Scientist: The target is superoxide reductase from Halanaerobiales, with this sequence: MGYYDLKKLENTGEDKTALEKKHVPYIQCPDEVKKGEYFEVKVTFGKEITHPMGKDHYIQYFDLYANYASLARVEFTPDMKAEATLNVKLEESCDLNVYAFCNLHGHWEGRKEIKVVE

The starting minibinder is: GEEQRAIEAARELLERAFRGRVNAEFEFESLEEVEDEGDEYYRIRFRAEPAPDATPEEAERVRRIDDKVYVTIRRN

Predicted structure:
């Protein structure tokens, strides 16, 4: 049985509804990175369908964490596309966690494991 | 049941989303059934309350997020 039967937090091979596809943060980065070397993390809302961005309905922001340590916050305006690319570096293997807020549909969460090698 | 599990899942998400940013507790306020493209959801709203040990400054930060404390949870 899956993690939280009533909540889809990540793409784990389960089908997602159109609403989930537009809101669950899709995190793109290498599966492995070298300790202390910059790499790209791209966050999109979402993977197959882009969330609309307008004054009445948009992704307002997201926070990016390495486990529980803040890496970045991205604030959007309605004139932006619902995506961002960040360059970060890590010291140890972790989960990259994204928490996003849509002004109509509330908070959404995505996660991706990443391995740090020497 | 289903509603209670959804409320707890939503509270846990908000606790993770705001961890380290505000000193708050999230009290259930309302649950609304909503539909999007034939799929059914709960939209669950909480009231953010300052934690019992919050300073006045921390309490003010909690009040500023109260309009952002909701989650949409898929039914079934």

Colleague: Every structure and change in binding here is a computational prediction, not a measurement.

Scientist: What does the binder substitution E2D do?

Colleague: It is computed to be favorable and becomes the current lead. Neither side chain, in the first helix, keeps a steady target contact. Binder T72 gains a backbone-to-backbone hydrogen bond with target H105, so any benefit is probably indirect.

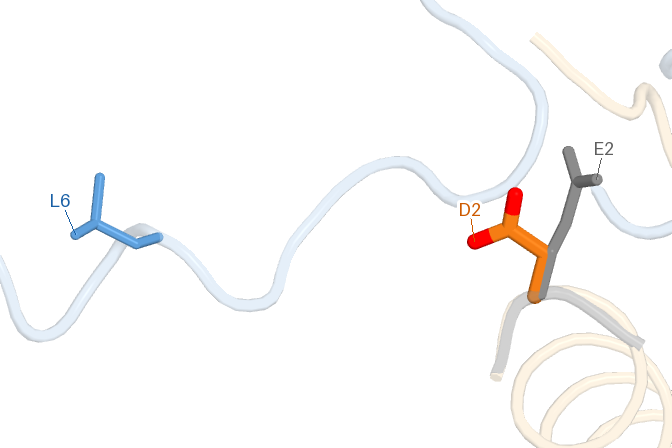
E2D is shown near target L6, with the old side chain gray, the new one orange and target residues blue. These views use one predicted model apiece and draw its polar contacts as dashes; some don't hold up in repeat predictions, and the text doesn't count them.

Scientist: What about A17L together with Y41W?

Colleague: That candidate is expected to be a far weaker binder, so we keep the current lead. Binder A17, in the first helix, rests against target Y99, while binder Y41, on the second strand, hydrogen-bonds to target T17 and contacts L19. The variant has no reliable placement on the target. Both replacements are bulkier and might crowd the interface, but their effects can't be separated.

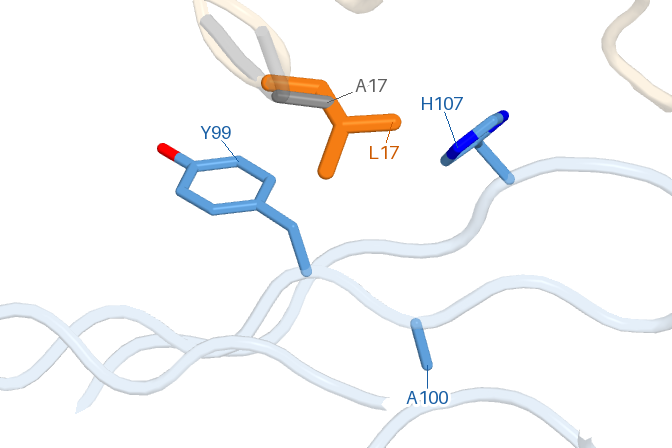
A17L, laid onto the earlier design's pose, is shown with target Y99, A100 and H107.

Scientist: And Y70F, on the third strand?

Colleague: It is expected to help and joins the current lead. The tyrosine lies against target F101, H105 and G106 and hydrogen-bonds to the backbone of N103. Phenylalanine gives up that bond, keeps the packing and also touches L104. Both make a backbone bond with target H107. Perhaps the hydroxyl's bond doesn't repay the cost of taking it out of water.

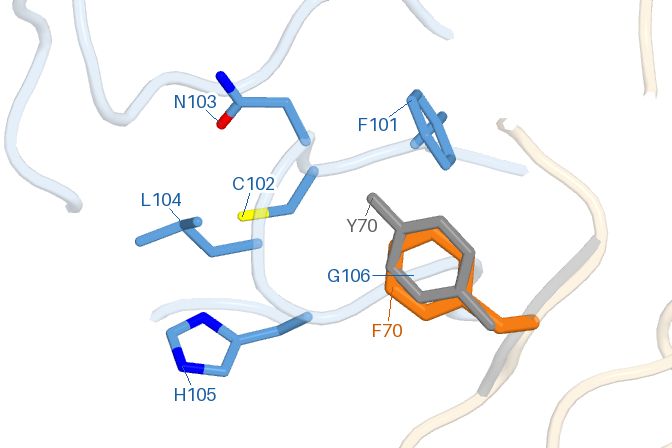
Y70F is shown beside target residues F101 through G106.

Scientist: How does K68T fare?

Colleague: It gives a poorer predicted binder and is dropped. This loop lysine hydrogen-bonds to target Q60 and lies along Y61 and F101. Threonine keeps only the F101 contact and the backbone bond to target H107, and binder R19 loses its backbone bond to target Y65. Lysine's reach seems useful, with its carbon chain covering aromatic rings and its tip finding a polar partner.

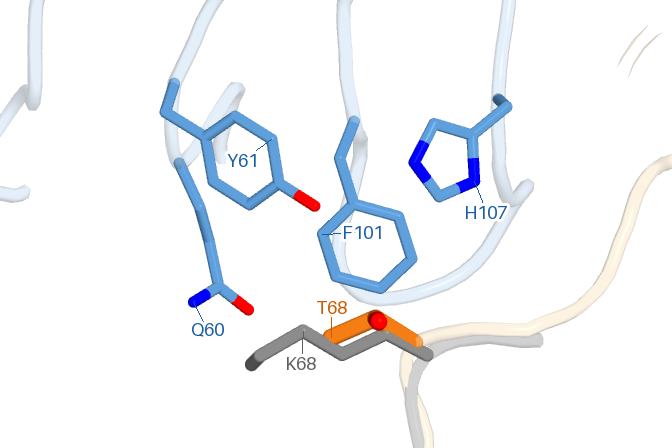
K68T is shown with target Q60, Y61, F101 and H107.

Scientist: Suppose the substitution is A17E.

Colleague: That is computed to be strongly unfavorable, and alanine stays. Glutamate still touches target Y99 and adds a hydrogen bond to H107, but brings its negative charge near target D63. Binder R19 and T72 lose backbone bonds, and binder R21 shifts its packing from target D63 to Y65. Extra bulk may disturb these contacts, with repulsion adding to the cost.

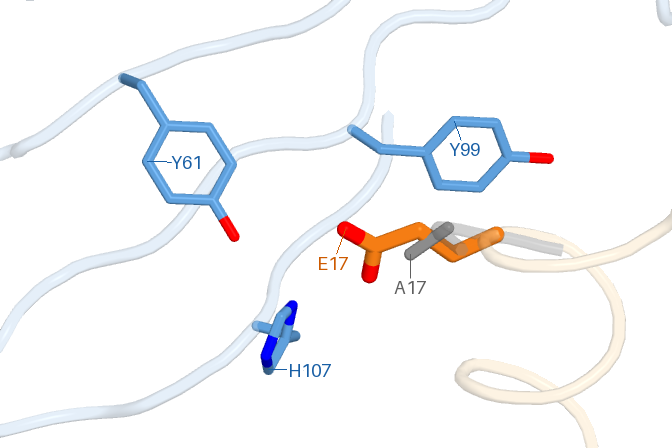
A17E is shown among target Y61, Y99 and H107.

Scientist: What happens with D36V, on the first strand?

Colleague: Predicted binding is essentially unchanged, so it isn't adopted. Valine touches target L19 just as aspartate does, and binder E37 gains a salt bridge with target K22. A more hydrophobic neighbor for that leucine brings no evident advantage.

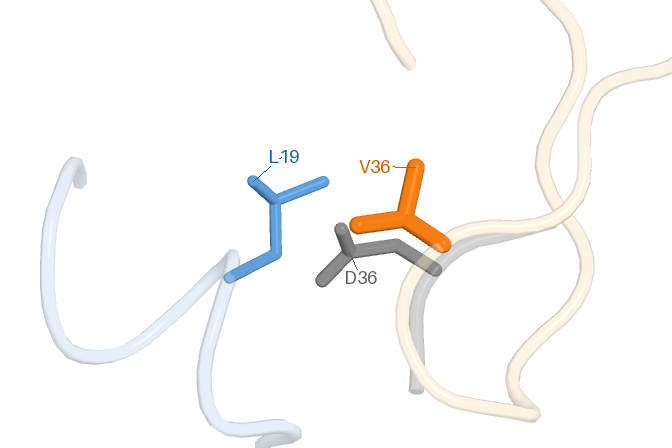
D36V is shown next to target L19.

Scientist: And D67V combined with F70Y?

Colleague: The pair is expected to hurt badly, and neither is kept. Binder loop position 67 only grazes target F101 with either residue. Tyrosine restores the bond to target N103's backbone, but the binder shifts and its T72 loses the backbone-to-backbone bond with target H105. Undoing Y70F probably costs something, and valine may alter the loop, though it isn't tested alone.

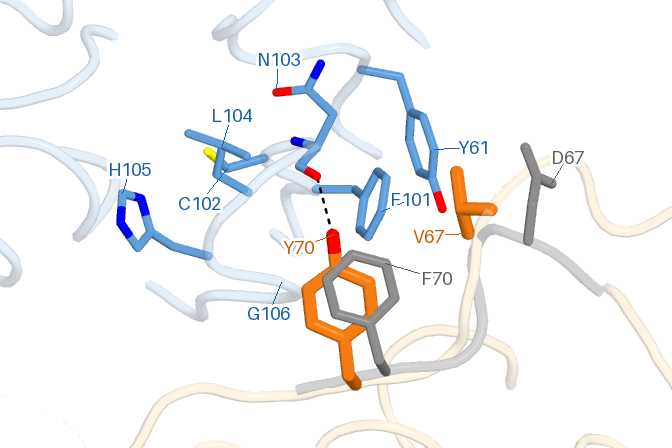
F70Y and D67V are shown with target Y61 and F101 through G106.

Scientist: What does L14P do in the first helix?

Colleague: A weaker binder is expected, so leucine remains. It packs against target H107, whereas proline makes no lasting contact. New contacts from binder L13 to target Y99 and binder A17 to target H107 apparently don't compensate. Proline also lacks the backbone NH that a helix uses, so it may distort this one.

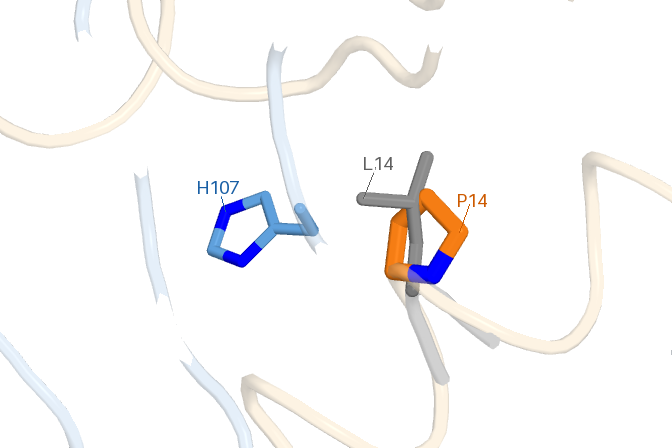
L14P is shown beside target H107.

Scientist: How about R5K with D39G?

Colleague: Together they are computed to be neutral, and the current lead stands. Binder position 5 has no steady target contact either way, and glycine at 39, on the second strand, gives up most of the contact with target T17. Binder D36 gains a hydrogen bond to target H105, and binder E37 reaches target L19 and K22, while binder T72 loses its backbone-to-backbone bond. These changes may cancel.

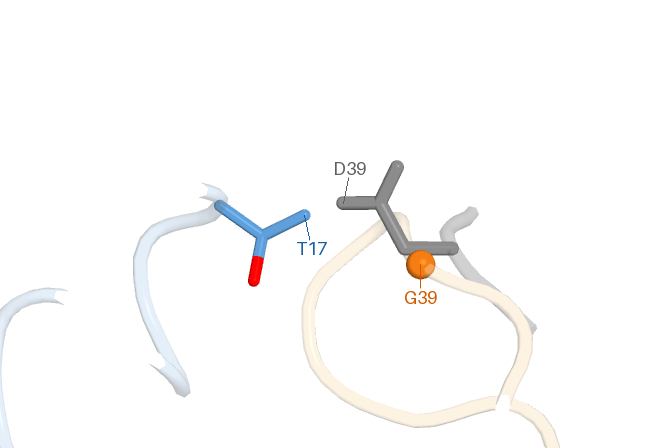
D39G is shown next to target T17.

Scientist: What comes of F18M?

Colleague: It is expected to neither help nor hurt, and phenylalanine stays. Both helix side chains pack against target H107, suggesting that a ring isn't essential. The adjoining binder loop trades contacts: R19 and R21 lose their bonds to target Y65, while G20's backbone bonds to target R73 and R21 packs against target Y61 instead of D63.

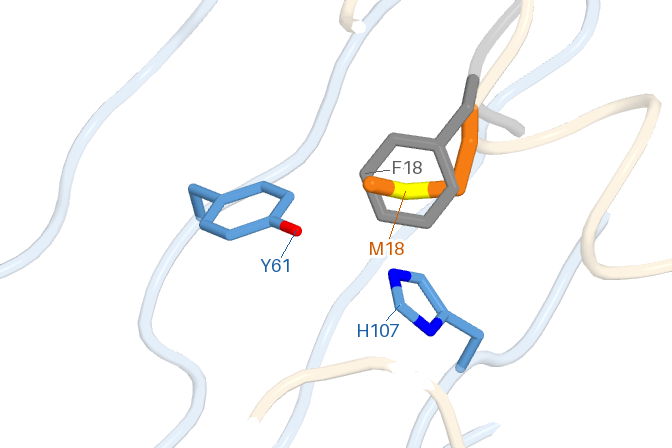
F18M is shown with target Y61 and H107.

Scientist: What if A17E is paired with D67L?

Colleague: This candidate is a much poorer predicted binder and is set aside. Binder A17 sits against target Y99 and binder D67 skims target F101, but after the change no dependable bound arrangement emerges. A17E alone is already very costly in the predictions, so this says little about D67L.

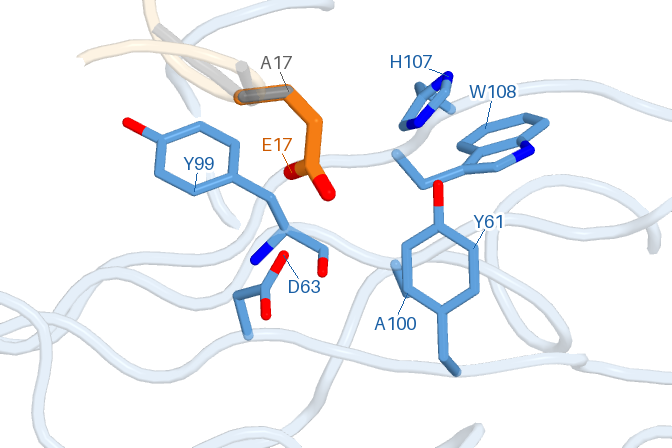
A17E, laid onto the earlier design's pose, is shown with target Y61, D63, Y99, A100, H107 and W108.

Scientist: And E12G, in the first helix?

Colleague: The computed effect is negligible, so it isn't carried forward. Glutamate touches target Y3 and glycine loses that contact, which suggests it contributes little.

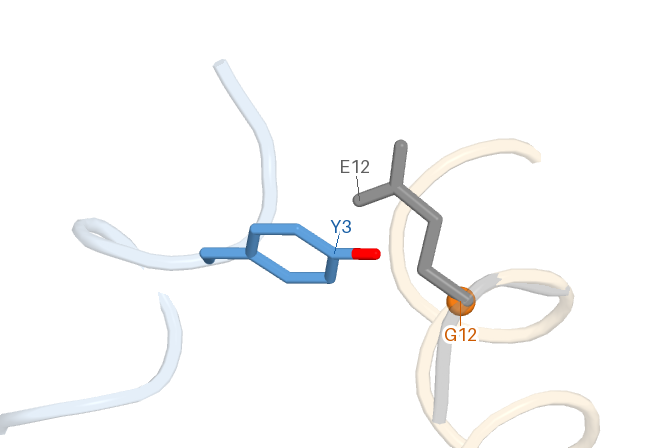
E12G is shown near target Y3.

Scientist: What does A17R do?

Colleague: It is expected to hurt severely, and the current lead holds. Arginine keeps the contact with target Y99, hydrogen-bonds to Y61 and forms a salt bridge with D63, but sits near the positive R73. Binder R21 loses its own salt bridge with target D63, and binder R19 its backbone bond to target Y65. Since either charge fares badly, as does the leucine-containing pair, size is the likeliest shared problem.

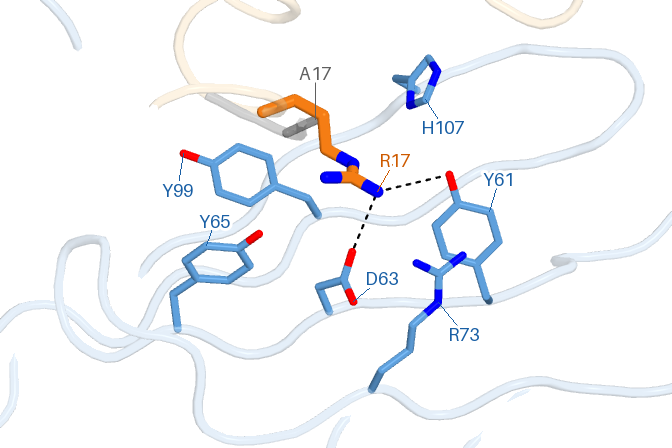
A17R is shown among target Y61, D63, Y65, R73, Y99 and H107.

Scientist: How does A51E compare?

Colleague: Predicted binding stays about level, and alanine is retained. Neither residue in this binder loop engages the target, so the added charge has no evident partner there.

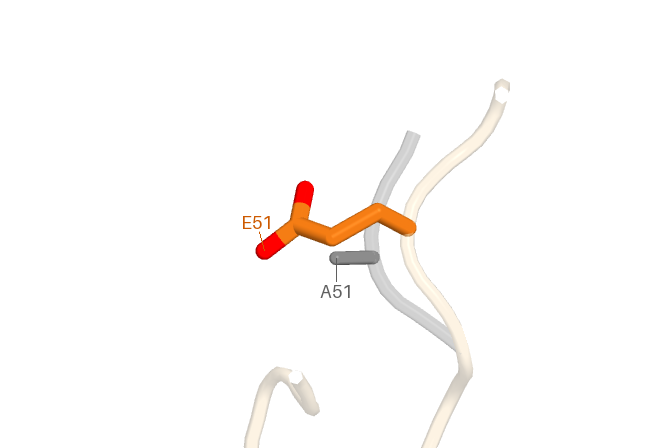
A51E is shown with no target residue close enough to draw.

Scientist: What about D36E with A59R?

Colleague: This candidate is expected to be a stronger binder, and both substitutions enter the current lead. Binder position 36 exchanges its contact with target L19 for a hydrogen bond to H105, while position 59, in the second helix, has no steady target contact before or after. Glutamate's longer reach might help, but neither substitution is isolated, and aspartate also bonds to target H105 in the neutral R5K and D39G candidate.

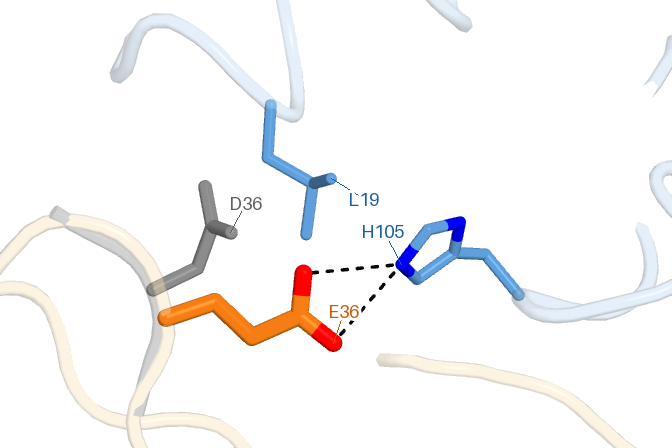
D36E is shown with target L19 and H105.

Scientist: And R21Q with R43N?

Colleague: They are computed to make no real difference and aren't kept. Binder R21 forms a salt bridge with target D63 and hydrogen-bonds to Y65, but lies near the like-charged R73. Glutamine hydrogen-bonds to both D63 and Y65, so lost attraction may be offset by lost repulsion. Binder position 43, on the second strand, only brushes the target with either residue.

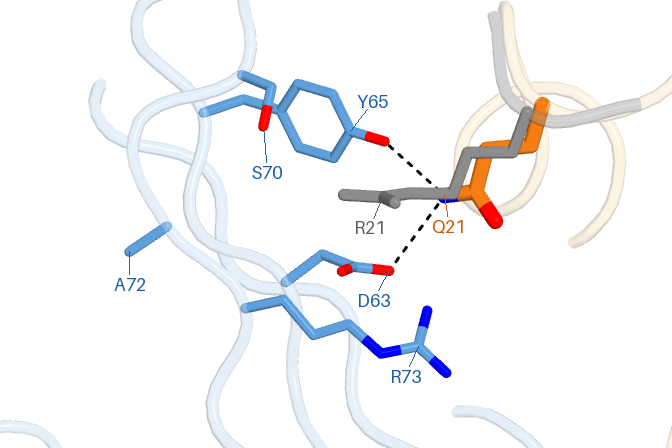
R21Q is shown with target D63, Y65, S70, A72 and R73.

Scientist: Which design comes out best overall?

Colleague: The one carrying E2D, D36E, A59R and Y70F. It is a far better predicted binder than the start, with a confidently modelled interface. Its sequence is: GDEQRAIEAARELLERAFRGRVNAEFEFESLEEVEEEGDEYYRIRFRAEPAPDATPEERERVRRIDDKVFVTIRRN

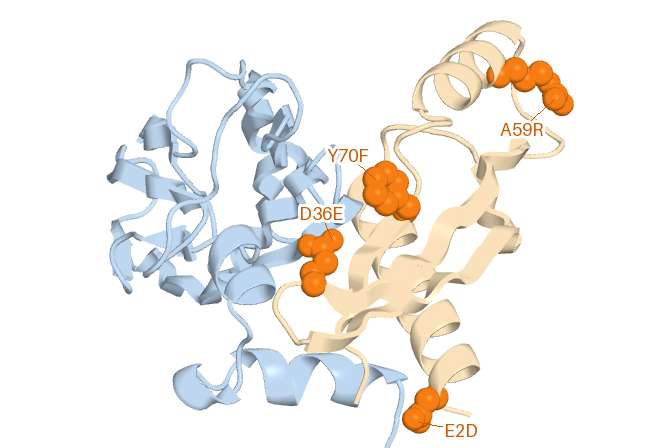
The final complex shows the target in pale blue, the binder in pale orange and side chains that differ from the start as orange spheres.

Scientist: So what does this target want from a binder?

Colleague: The predictions favor a binder strand running along target H105 to H107, held by backbone bonds from binder positions 68, 70 and 72. They prefer phenylalanine to tyrosine at binder 70, against target F101 and L104, and a long lysine at binder 68, reaching target Q60 across Y61.

On the binder's helix, they favor a small alanine at 17 against target Y99, with hydrophobic residues around target H107: L13, L14 and phenylalanine or methionine at 18. Binder 21 appears to accept arginine or glutamine facing target D63 and Y65.

The modelled interface also has binder E36 and Y41 hydrogen-bonding to target H105 and T17, and salt bridges from binder R16, E37 and R74 to target E109, K22 and E20, respectively, though their individual worth is untested.

The predictions argue against larger or charged residues at binder 17, proline at 14 and shortening 68 to threonine. Hydrophobic replacements for binder D67 remain doubtful, since they appear only alongside other unfavorable substitutions.